# Nanobody design against a peptidase A2 domain-containing protein from Leptolyngbyaceae

Target: MSSKSIYRLQRYGTLFILRAVVMGETEDSRVLRLLVDTGSSFTVLSATILREIGCQADLSTRKISIMAAGGMIQAPTLQVPSFHCLGQQVENFRAIALDLPFNPLVNGLLGVDFLDRCGAVIDIKKSEIRVQPE

Starting nanobody, numbered sequentially like the target: QVQLQESGGGLVQAGGSLRLSCAASGRTFGLSTMGWYRQAPGKERELVATIDLAGYTNYADSVRGRFTIARDNAKNTVYLQMNSLNPEDTAVYYCNALRRLFSSGRVYDYWGQGTQVTVSS

Predicted structure:
């Protein structure tokens, strides 16, 4: 019997990283390396990469306050036309658009907003995520 | 509109190798999970291998270690390298492009016409 949507995570010390894909309105896509982060309520995607696919803030863009290493900051939330992660492709996915100055190997954080959506079970010992069938 | 064209099938001796190709027309190749399925006479179509947009692969247990799926997004082409073939691999092999949209629930599911693979003993 084949596996039901098990994804191997790349491990760097205590960090777990996976690949996701974002796509803009022009069907240009980018692969993102996301830190799996159960401590973040929201998924955070590189503002630089989102701008490259045509997703950027303007004066009307909703912003939220988030706690970062240097204190509270304002960050825009953007709808991304397509977000593919852990076998699910989500249209009009809302994420925080922010370039985080922590690990040059990652382009954002995969937060609980997405992990809960796909019923994720994180197996730290095996370095994998299992997703629930819908 | 996506059209899928398989090639590379044929007759091969047991223990041999074949490489199947599937060329996709249209601009949605990069939005799809690509896959190979097969159907032997009198049997149901079964999954062989998939590769998603991010490069994650999945294989049927019966082909793991012998078959390799790969995608070339610049050429809009997916490949299936089949090694150590045996007569039980004889089937029509179909290319599949799948895009499942979570929010809307829409499924875009495209199939090629198939290419015959025959493995003789």
């Amino acid at each position: 019997m084949s596996s039901k949507s098990i994804y191997r995570l790349q491990r760097y010390g205590t960090l777990f990283i996976l690949r996701a894909v974002v796509m803009g309105e022009t069907e240009d896509s980018r692969v993102l390396r996301l830190l799996v982060d159960t401590g973040s309520s929201f998924t955070v995607l590189s503002a630089t990469i989102l701008r490259e696919i045509g997703c950027q803030a303007d004066l009307s863009t909703r912003k939220i306050s988030i706690m970062a290493a240097g204190g509270m900051i304002q960050a825009p939330t953007l709808q991304v036309p397509s977000f593919h992660c852990l076998g699910q492709q989500v249209e009009n996915f809302r994420a925080i658009a922010l370039d985080l100055p922590f690990n040059p190997l990652v382009n954002g954080l995969l937060g609980v907003d997405f992990l809960d959506r796909c019923g994720a079970v994180i197996d730290i010992k095996k370095s994998e995520i299992r997703v629930q069938p819908e | 509109q996506v059209q899928l064209q398989e090639s590379g099938g044929g007759l091969v001796q047991a223990g041999g190798s074949l490489r199947l190709s599937c060329a996709a027309s249209g601009r949605t190749f990069g939005l799809s999970t690509m896959g190979w399925y097969r159907q032997a006479p009198g049997k149901e179509r079964e999954l062989v291998a998939t590769i998603d947009l991010a490069g994650y692969t999945n294989y049927a247990d019966s082909v793991r270690g012998r078959f390799t799926i790969a995608r070339d997004n610049a050429k809009n082409t997916v490949y299936l390298q089949m090694n150590s073939l045996n007569p039980e691999d004889t089937a029509v092999y179909y290319c599949n492009a799948l895009r499942r949209l979570f929010s809307s629930g829409r499924v875009y599911d495209y199939w090629g016409q198939g290419t015959q693979v025959t493995v003789s003993s």

All structures and binding outcomes here are computed predictions, not laboratory measurements.

## A54→Q, R100→Y

Problem: Binder A54 (CDR2) lies against target R19 and hydrogen-bonds to it through its backbone. Binder R100 (CDR3) grazes target Q89. What do glutamine and tyrosine do here?

Solution: The candidate scores far below the start and is dropped. No reliable pose emerges, so contacts cannot explain the loss.

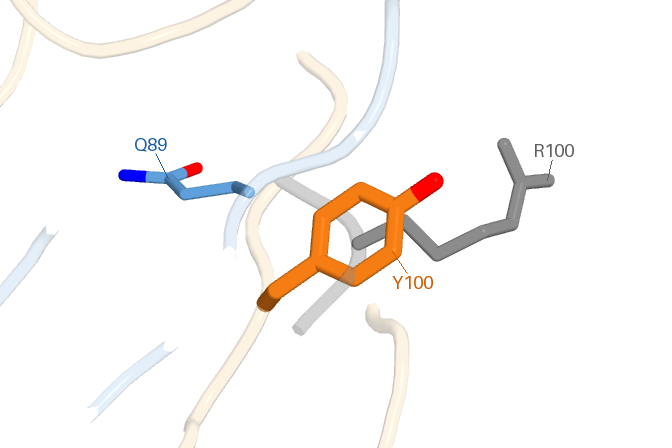
R100→Y near target Q89, overlaid on the earlier pose, with the old side chain gray, the new one orange and target residues blue. Throughout, dashed lines are the polar contacts of just the one model drawn; the text counts only contacts that most of the models share.

## L31→D, L101→K, S104→V

Problem: Binder L31 (CDR1) rests on target M23. In CDR3, L101 meets target Q89 and E91, and S104 brushes target E91. How does this trio fare?

Solution: Predicted binding is much weaker, and the start is kept. The pose is uncertain, though replacing leucines with charged residues may sacrifice useful packing.

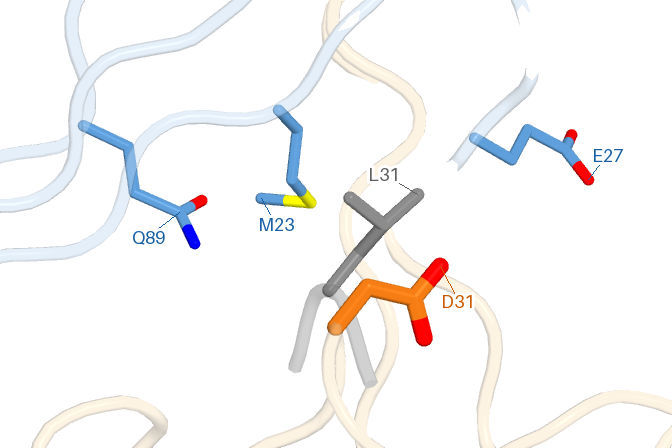
L31→D with target M23, E27 and Q89.

## T28→R, N58→Y, F102→L

Problem: Binder T28 (CDR1) has no stable partner, and N58 (CDR2) skims target S3. Binder F102 touches target Q88, V90 and E134 and pairs backbones with Q89. What follows from replacing them?

Solution: The candidate is predicted to bind more tightly and becomes the best design so far, with all three changes.

The pose shifts. R28 forms salt bridges with target E25 and E27, L102 nestles among target Q88, V90, F114, R117 and C118, and Y58 finds no lasting partner. Binder F29 gains target M23 and P81, while binder L31 leaves M23 and D52 loses its bond to target H84. Charge pairing and leucine's fit in a partly hydrophobic pocket could both contribute.

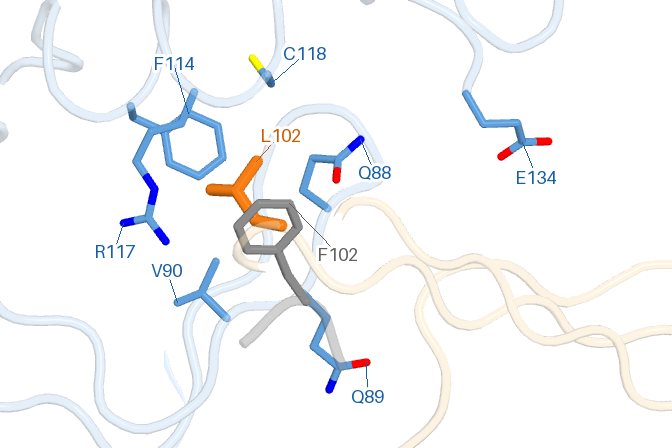
F102→L with target Q88, V90, F114, R117 and C118.

## Y56→T, Y58→F, L102→V

Problem: Binder Y56 (CDR2) lies against target Y7 and R19 and hydrogen-bonds to the R19 backbone. Binder Y58 is unengaged, and L102 occupies the pocket by target F114. What do smaller residues do?

Solution: They are predicted to weaken binding greatly and are discarded. There is no dependable pose, but threonine and valine may be too short for the old contacts.

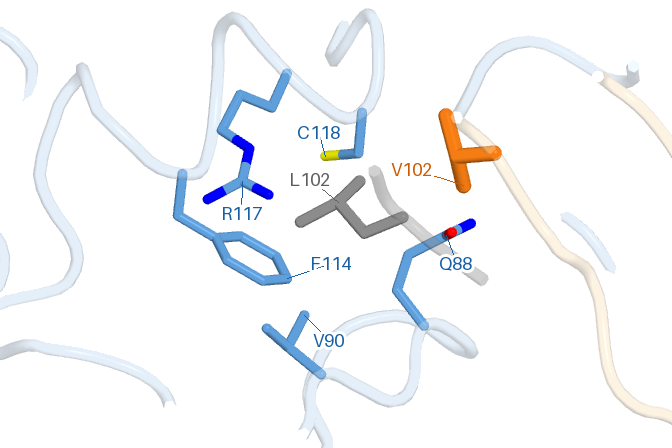
L102→V, overlaid on the earlier pose, with target V90, F114 and C118.

## Y56→F, R100→V

Problem: Binder Y56 bonds to the target R19 backbone. Binder R100 now touches target Q88 and pairs backbones with Q89. How do nonpolar replacements compare?

Solution: This candidate scores far below the best design so far and is dropped. Its pose is unresolved. Phenylalanine lacks tyrosine's hydroxyl, a possible cost that cannot be separated from the valine's effect.

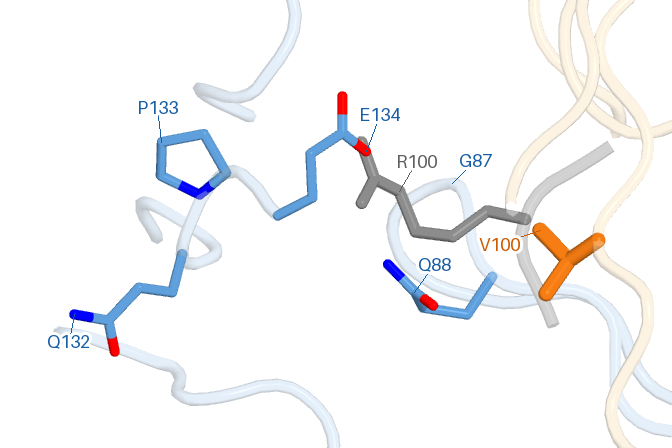
R100→V, overlaid on the earlier pose, with target G87, Q88 and E134.

## R27→G, G30→L

Problem: In CDR1, binder R27 forms a salt bridge with target E91, and G30 grazes target Q89. What happens when one loses its side chain and the other gains one?

Solution: The candidate is predicted to bind more weakly and is not kept. L30 reaches target M23, but binder F29 loses that contact. G27 has no stable partner, and binder R28 lets go of target E25. The new packing probably fails to repay these losses.

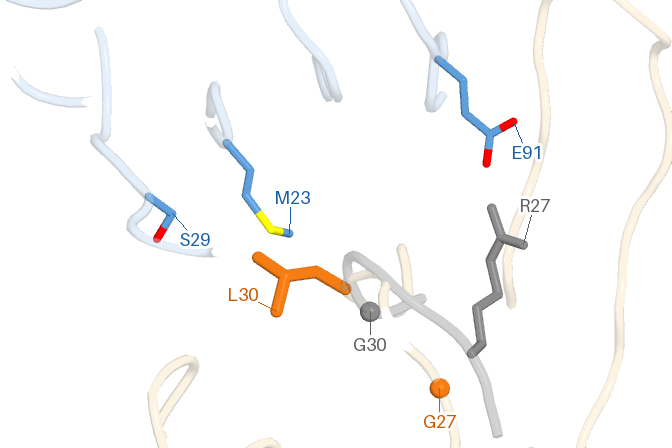
R27→G and G30→L with target M23 and E91.

## L98→E, S103→N

Problem: In CDR3, binder L98 makes no lasting target contact, and S103 brushes target R117. What do glutamate and asparagine bring?

Solution: The pair is predicted to strengthen binding, and both changes join the best design so far. N103 hydrogen-bonds to target R117, while E98 only skims target S2. Asparagine's longer polar reach is a plausible reason, though neither change is tested alone.

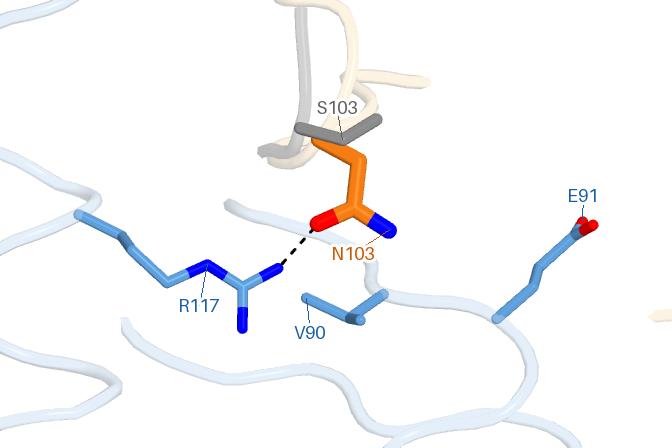
S103→N with target V90, E91 and R117.

## L101→H, V107→T

Problem: Binder L101 leans on target Q89, and V107 (CDR3) has no steady partner. How do polar replacements fare?

Solution: The candidate scores above the best design so far and replaces it, carrying both changes forward. H101 hydrogen-bonds to target E91, while T107 stays unengaged.

CDR1 also readjusts. Binder S32 bonds to target H84 and F29 meets target E91, while the salt bridges from binder R27 to E91 and R28 to target E25 disappear. Histidine may suit this polar strand because it can donate a hydrogen bond to glutamate.

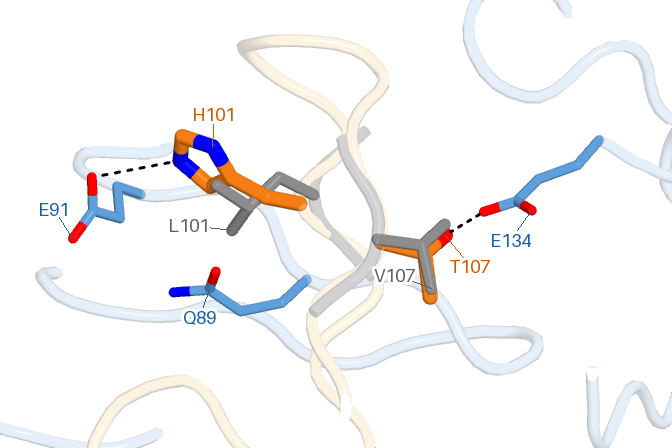
L101→H and V107→T with target Q89, E91 and E134.

## G30→L, S32→G

Problem: Binder G30 lightly touches target H84 and Q89, and S32 (CDR1) hydrogen-bonds to H84. What does redistributing the loop's bulk do?

Solution: Predicted binding weakens sharply, so neither change stays. L30 again meets target M23, but G32 only grazes target Q89, and binder F29 loses target P81, S82 and E91. Both candidates with L30 cost F29 contacts, suggesting that leucine disturbs its neighbor.

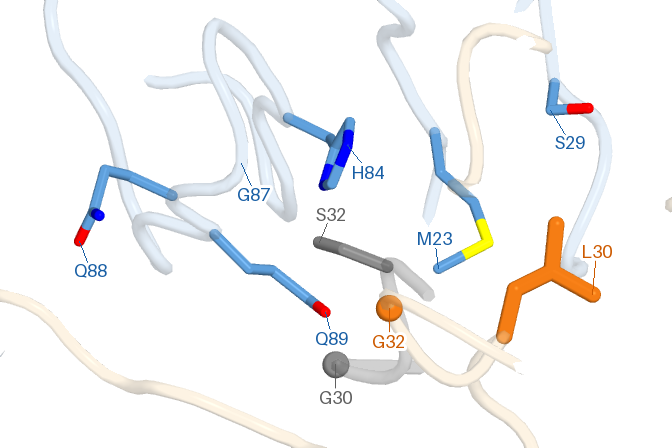
G30→L and S32→G with target M23, H84 and Q89.

## L31→H, Y56→D

Problem: Binder L31 now just brushes target H84, while Y56 sits against target Y7 and R19. What comes of histidine and aspartate?

Solution: The candidate scores below the best design so far and is set aside. In a shifted pose, H31 touches target M23 and H84, and D56 forms a salt bridge with target R19. However, the Y7 contact and the bond to the R19 backbone vanish, and binder R28 releases target E27. The new charge pair apparently cannot compensate.

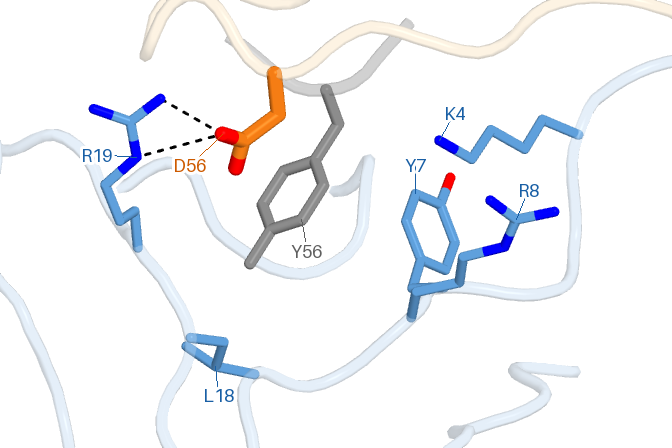
Y56→D with target Y7, L18 and R19.

## L53→G, L102→I

Problem: Binder L53 (CDR2) covers target V21 and H84. Binder L102 sits by target F114, R117 and C118 and pairs backbones with Q89. What happens when both leucines are replaced?

Solution: The candidate is predicted to bind far more weakly and is dropped. The pose moves, G53 merely skims target V21 and V31, and I102 touches only target Q89 and V90. Glycine offers no side chain for packing, and isoleucine, branching near the backbone like valine, may fit the pocket poorly.

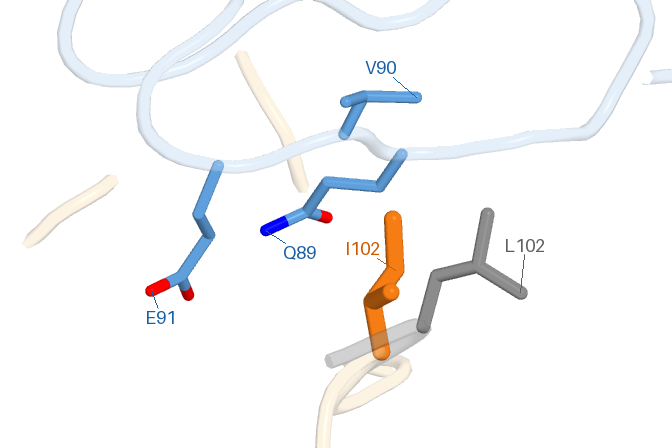
L102→I with target Q89, V90 and E91, the old binder overlaid on the new pose.

## R28→Y, Y56→F

Problem: Binder R28 holds target E27 through a salt bridge and a backbone hydrogen bond. Binder Y56 engages target Y7 and R19. How do these aromatic replacements compare?

Solution: The pair scores far below the best design so far and is discarded. Y28 only brushes target E27, and F56 keeps target Y7 but loses R19. Removing a positive charge and a hydroxyl probably loosens both loops.

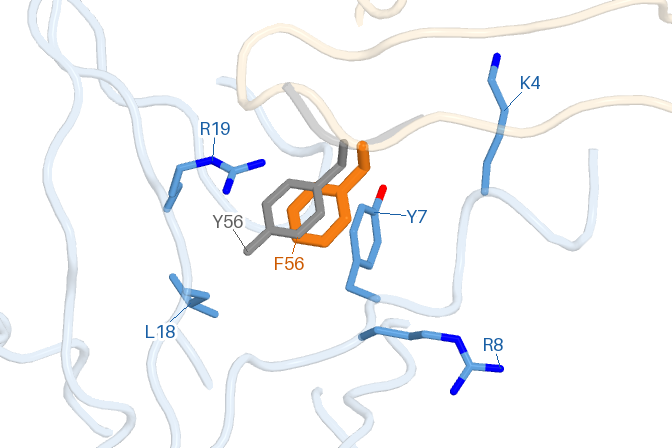
Y56→F with target Y7, L18 and R19.

## L53→F, A54→S, E98→D

Problem: Binder L53 rests on target V21 and H84, A54 adjoins target R19, and E98 has no stable partner. What do these chemically similar replacements do?

Solution: They are predicted to weaken binding substantially, and none is kept. Without a trustworthy pose, crowding at binder positions 53 and 54 is only a guess.

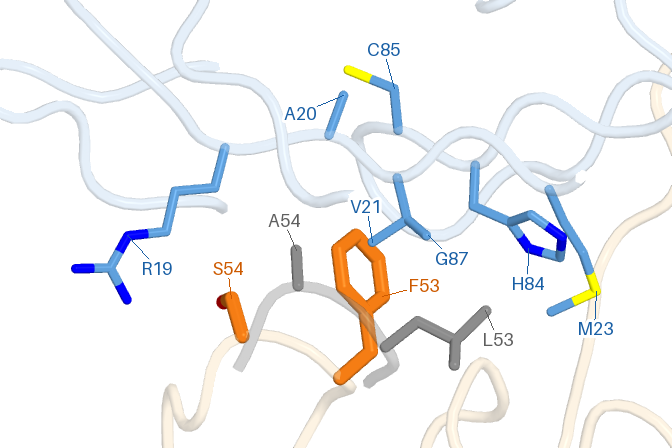
L53→F and A54→S with target R19, V21 and H84.

## S32→G, T107→I

Problem: Binder S32 hydrogen-bonds to target H84, whereas T107 makes no lasting contact. How do glycine and isoleucine fare?

Solution: Predicted binding is weaker, so the best design so far stands. G32 just grazes target H84, and I107 remains unengaged. Binder R27 and R28 regain salt bridges to target E91 and E25, but binder L53 leaves target V21. Both candidates with G32 lose ground, suggesting that serine's hydrogen bond helps seat the loop.

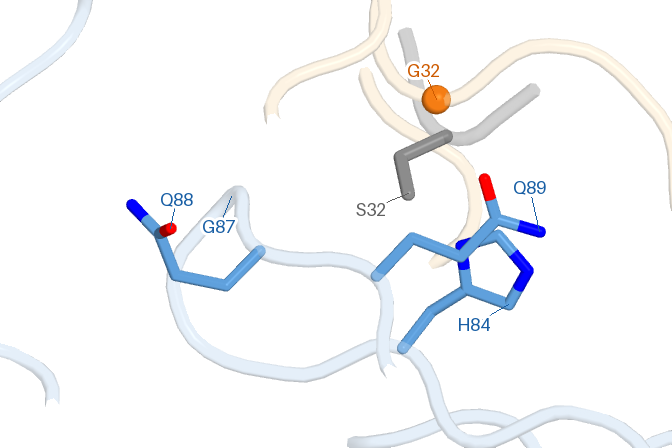
S32→G with target H84, G87 and Q89.

## Y56→L, T57→L, R100→K

Problem: Binder Y56 contacts target Y7 and R19, T57 (CDR2) skims target K4, and R100 pairs backbones with target Q89. What follows from two leucines and a lysine?

Solution: The candidate scores far lower and is dropped. The pose shifts, leaving L56 with only target Y7 and L57 with no steady partner. K100 preserves the backbone pairing and touches target Q88. The likelier costs are the lost R19 contacts and binder F29's departure from target P81, S82 and E91.

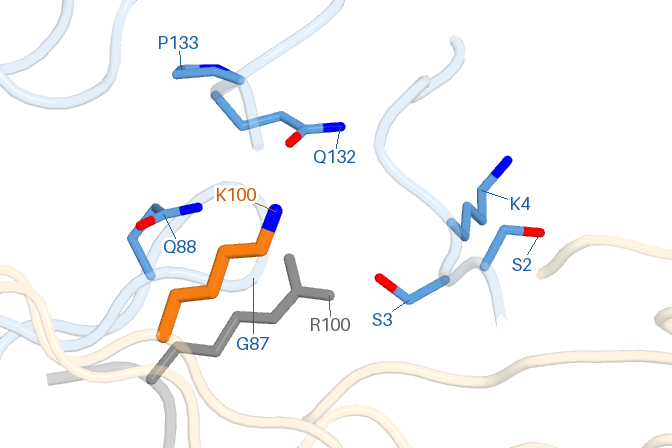
R100→K with target K4, G87 and Q88.

## F29→W, Y56→H, N103→Q

Problem: Binder F29 (CDR1) sits among target M23, P81, S82 and E91, and Y56 spans target Y7 and R19. Binder N103 now touches target V90 and E91 and bonds to the E91 backbone. What do related side chains do?

Solution: The candidate is predicted to bind much more weakly and is not kept. W29 only brushes target E27 and S82, perhaps being too bulky for the site. H56 touches target R19 but loses Y7 and the hydrogen bond. Q103 retains its bond to the target E91 backbone, although binder H101 loses its own to E91.

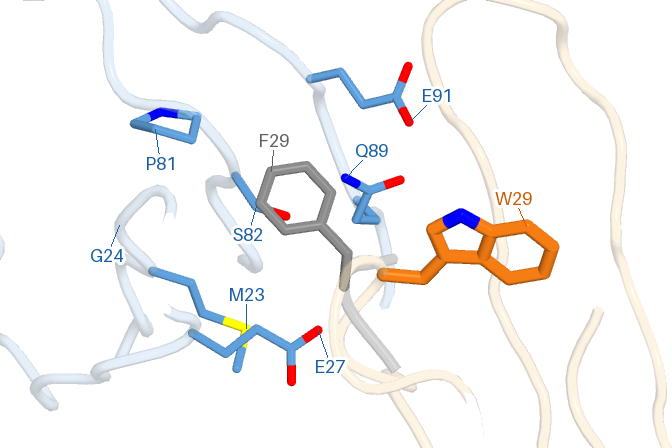
F29→W with target M23, P81, S82 and E91.

## The overall best design

The best design carries T28→R, N58→Y, L98→E, L101→H, F102→L, S103→N and V107→T. It scores far above the start, with a confidently predicted interface.

Final sequence: QVQLQESGGGLVQAGGSLRLSCAASGRRFGLSTMGWYRQAPGKERELVATIDLAGYTYYADSVRGRFTIARDNAKNTVYLQMNSLNPEDTAVYYCNAERRHLNSGRTYDYWGQGTQVTVSS

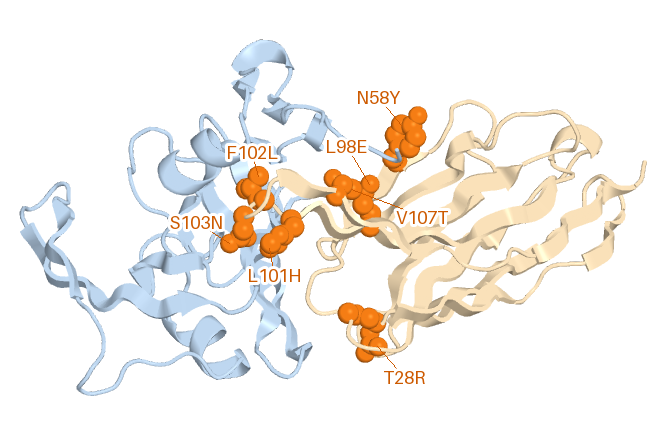
The final complex, with the target pale blue, the binder pale orange and side chains that differ from the start as orange spheres.

## What this target wants

Every candidate combines changes, so these preferences are inferences.

In CDR1, the predictions favor arginines at binder positions 27 and 28 facing the acidic target E25 and E27. They also favor phenylalanine at 29 against target M23 and P81, glycine at 30, and serine at 32 bonding to target H84.

In CDR2, they favor leucine at 53 over target V21 and H84, and a small alanine at 54 beside target R19. Tyrosine at 56 packs against target Y7 and R19 while bonding to the R19 backbone, and every candidate that replaces it scores lower.

In CDR3, binder R100 and L102 pair backbones with target Q89, and L102 reaches the pocket by target V90, F114 and C118. The predictions favor hydrogen-bond donors around target E91, supplied by binder R99, H101 and N103. Binder Y58, E98 and T107 have no clear interface role.

The predictions disfavor extra bulk at binder positions 29 and 30, glycine at 32 or 53, valine or isoleucine at 102, and new contacts that come at the expense of those made by F29 and Y56.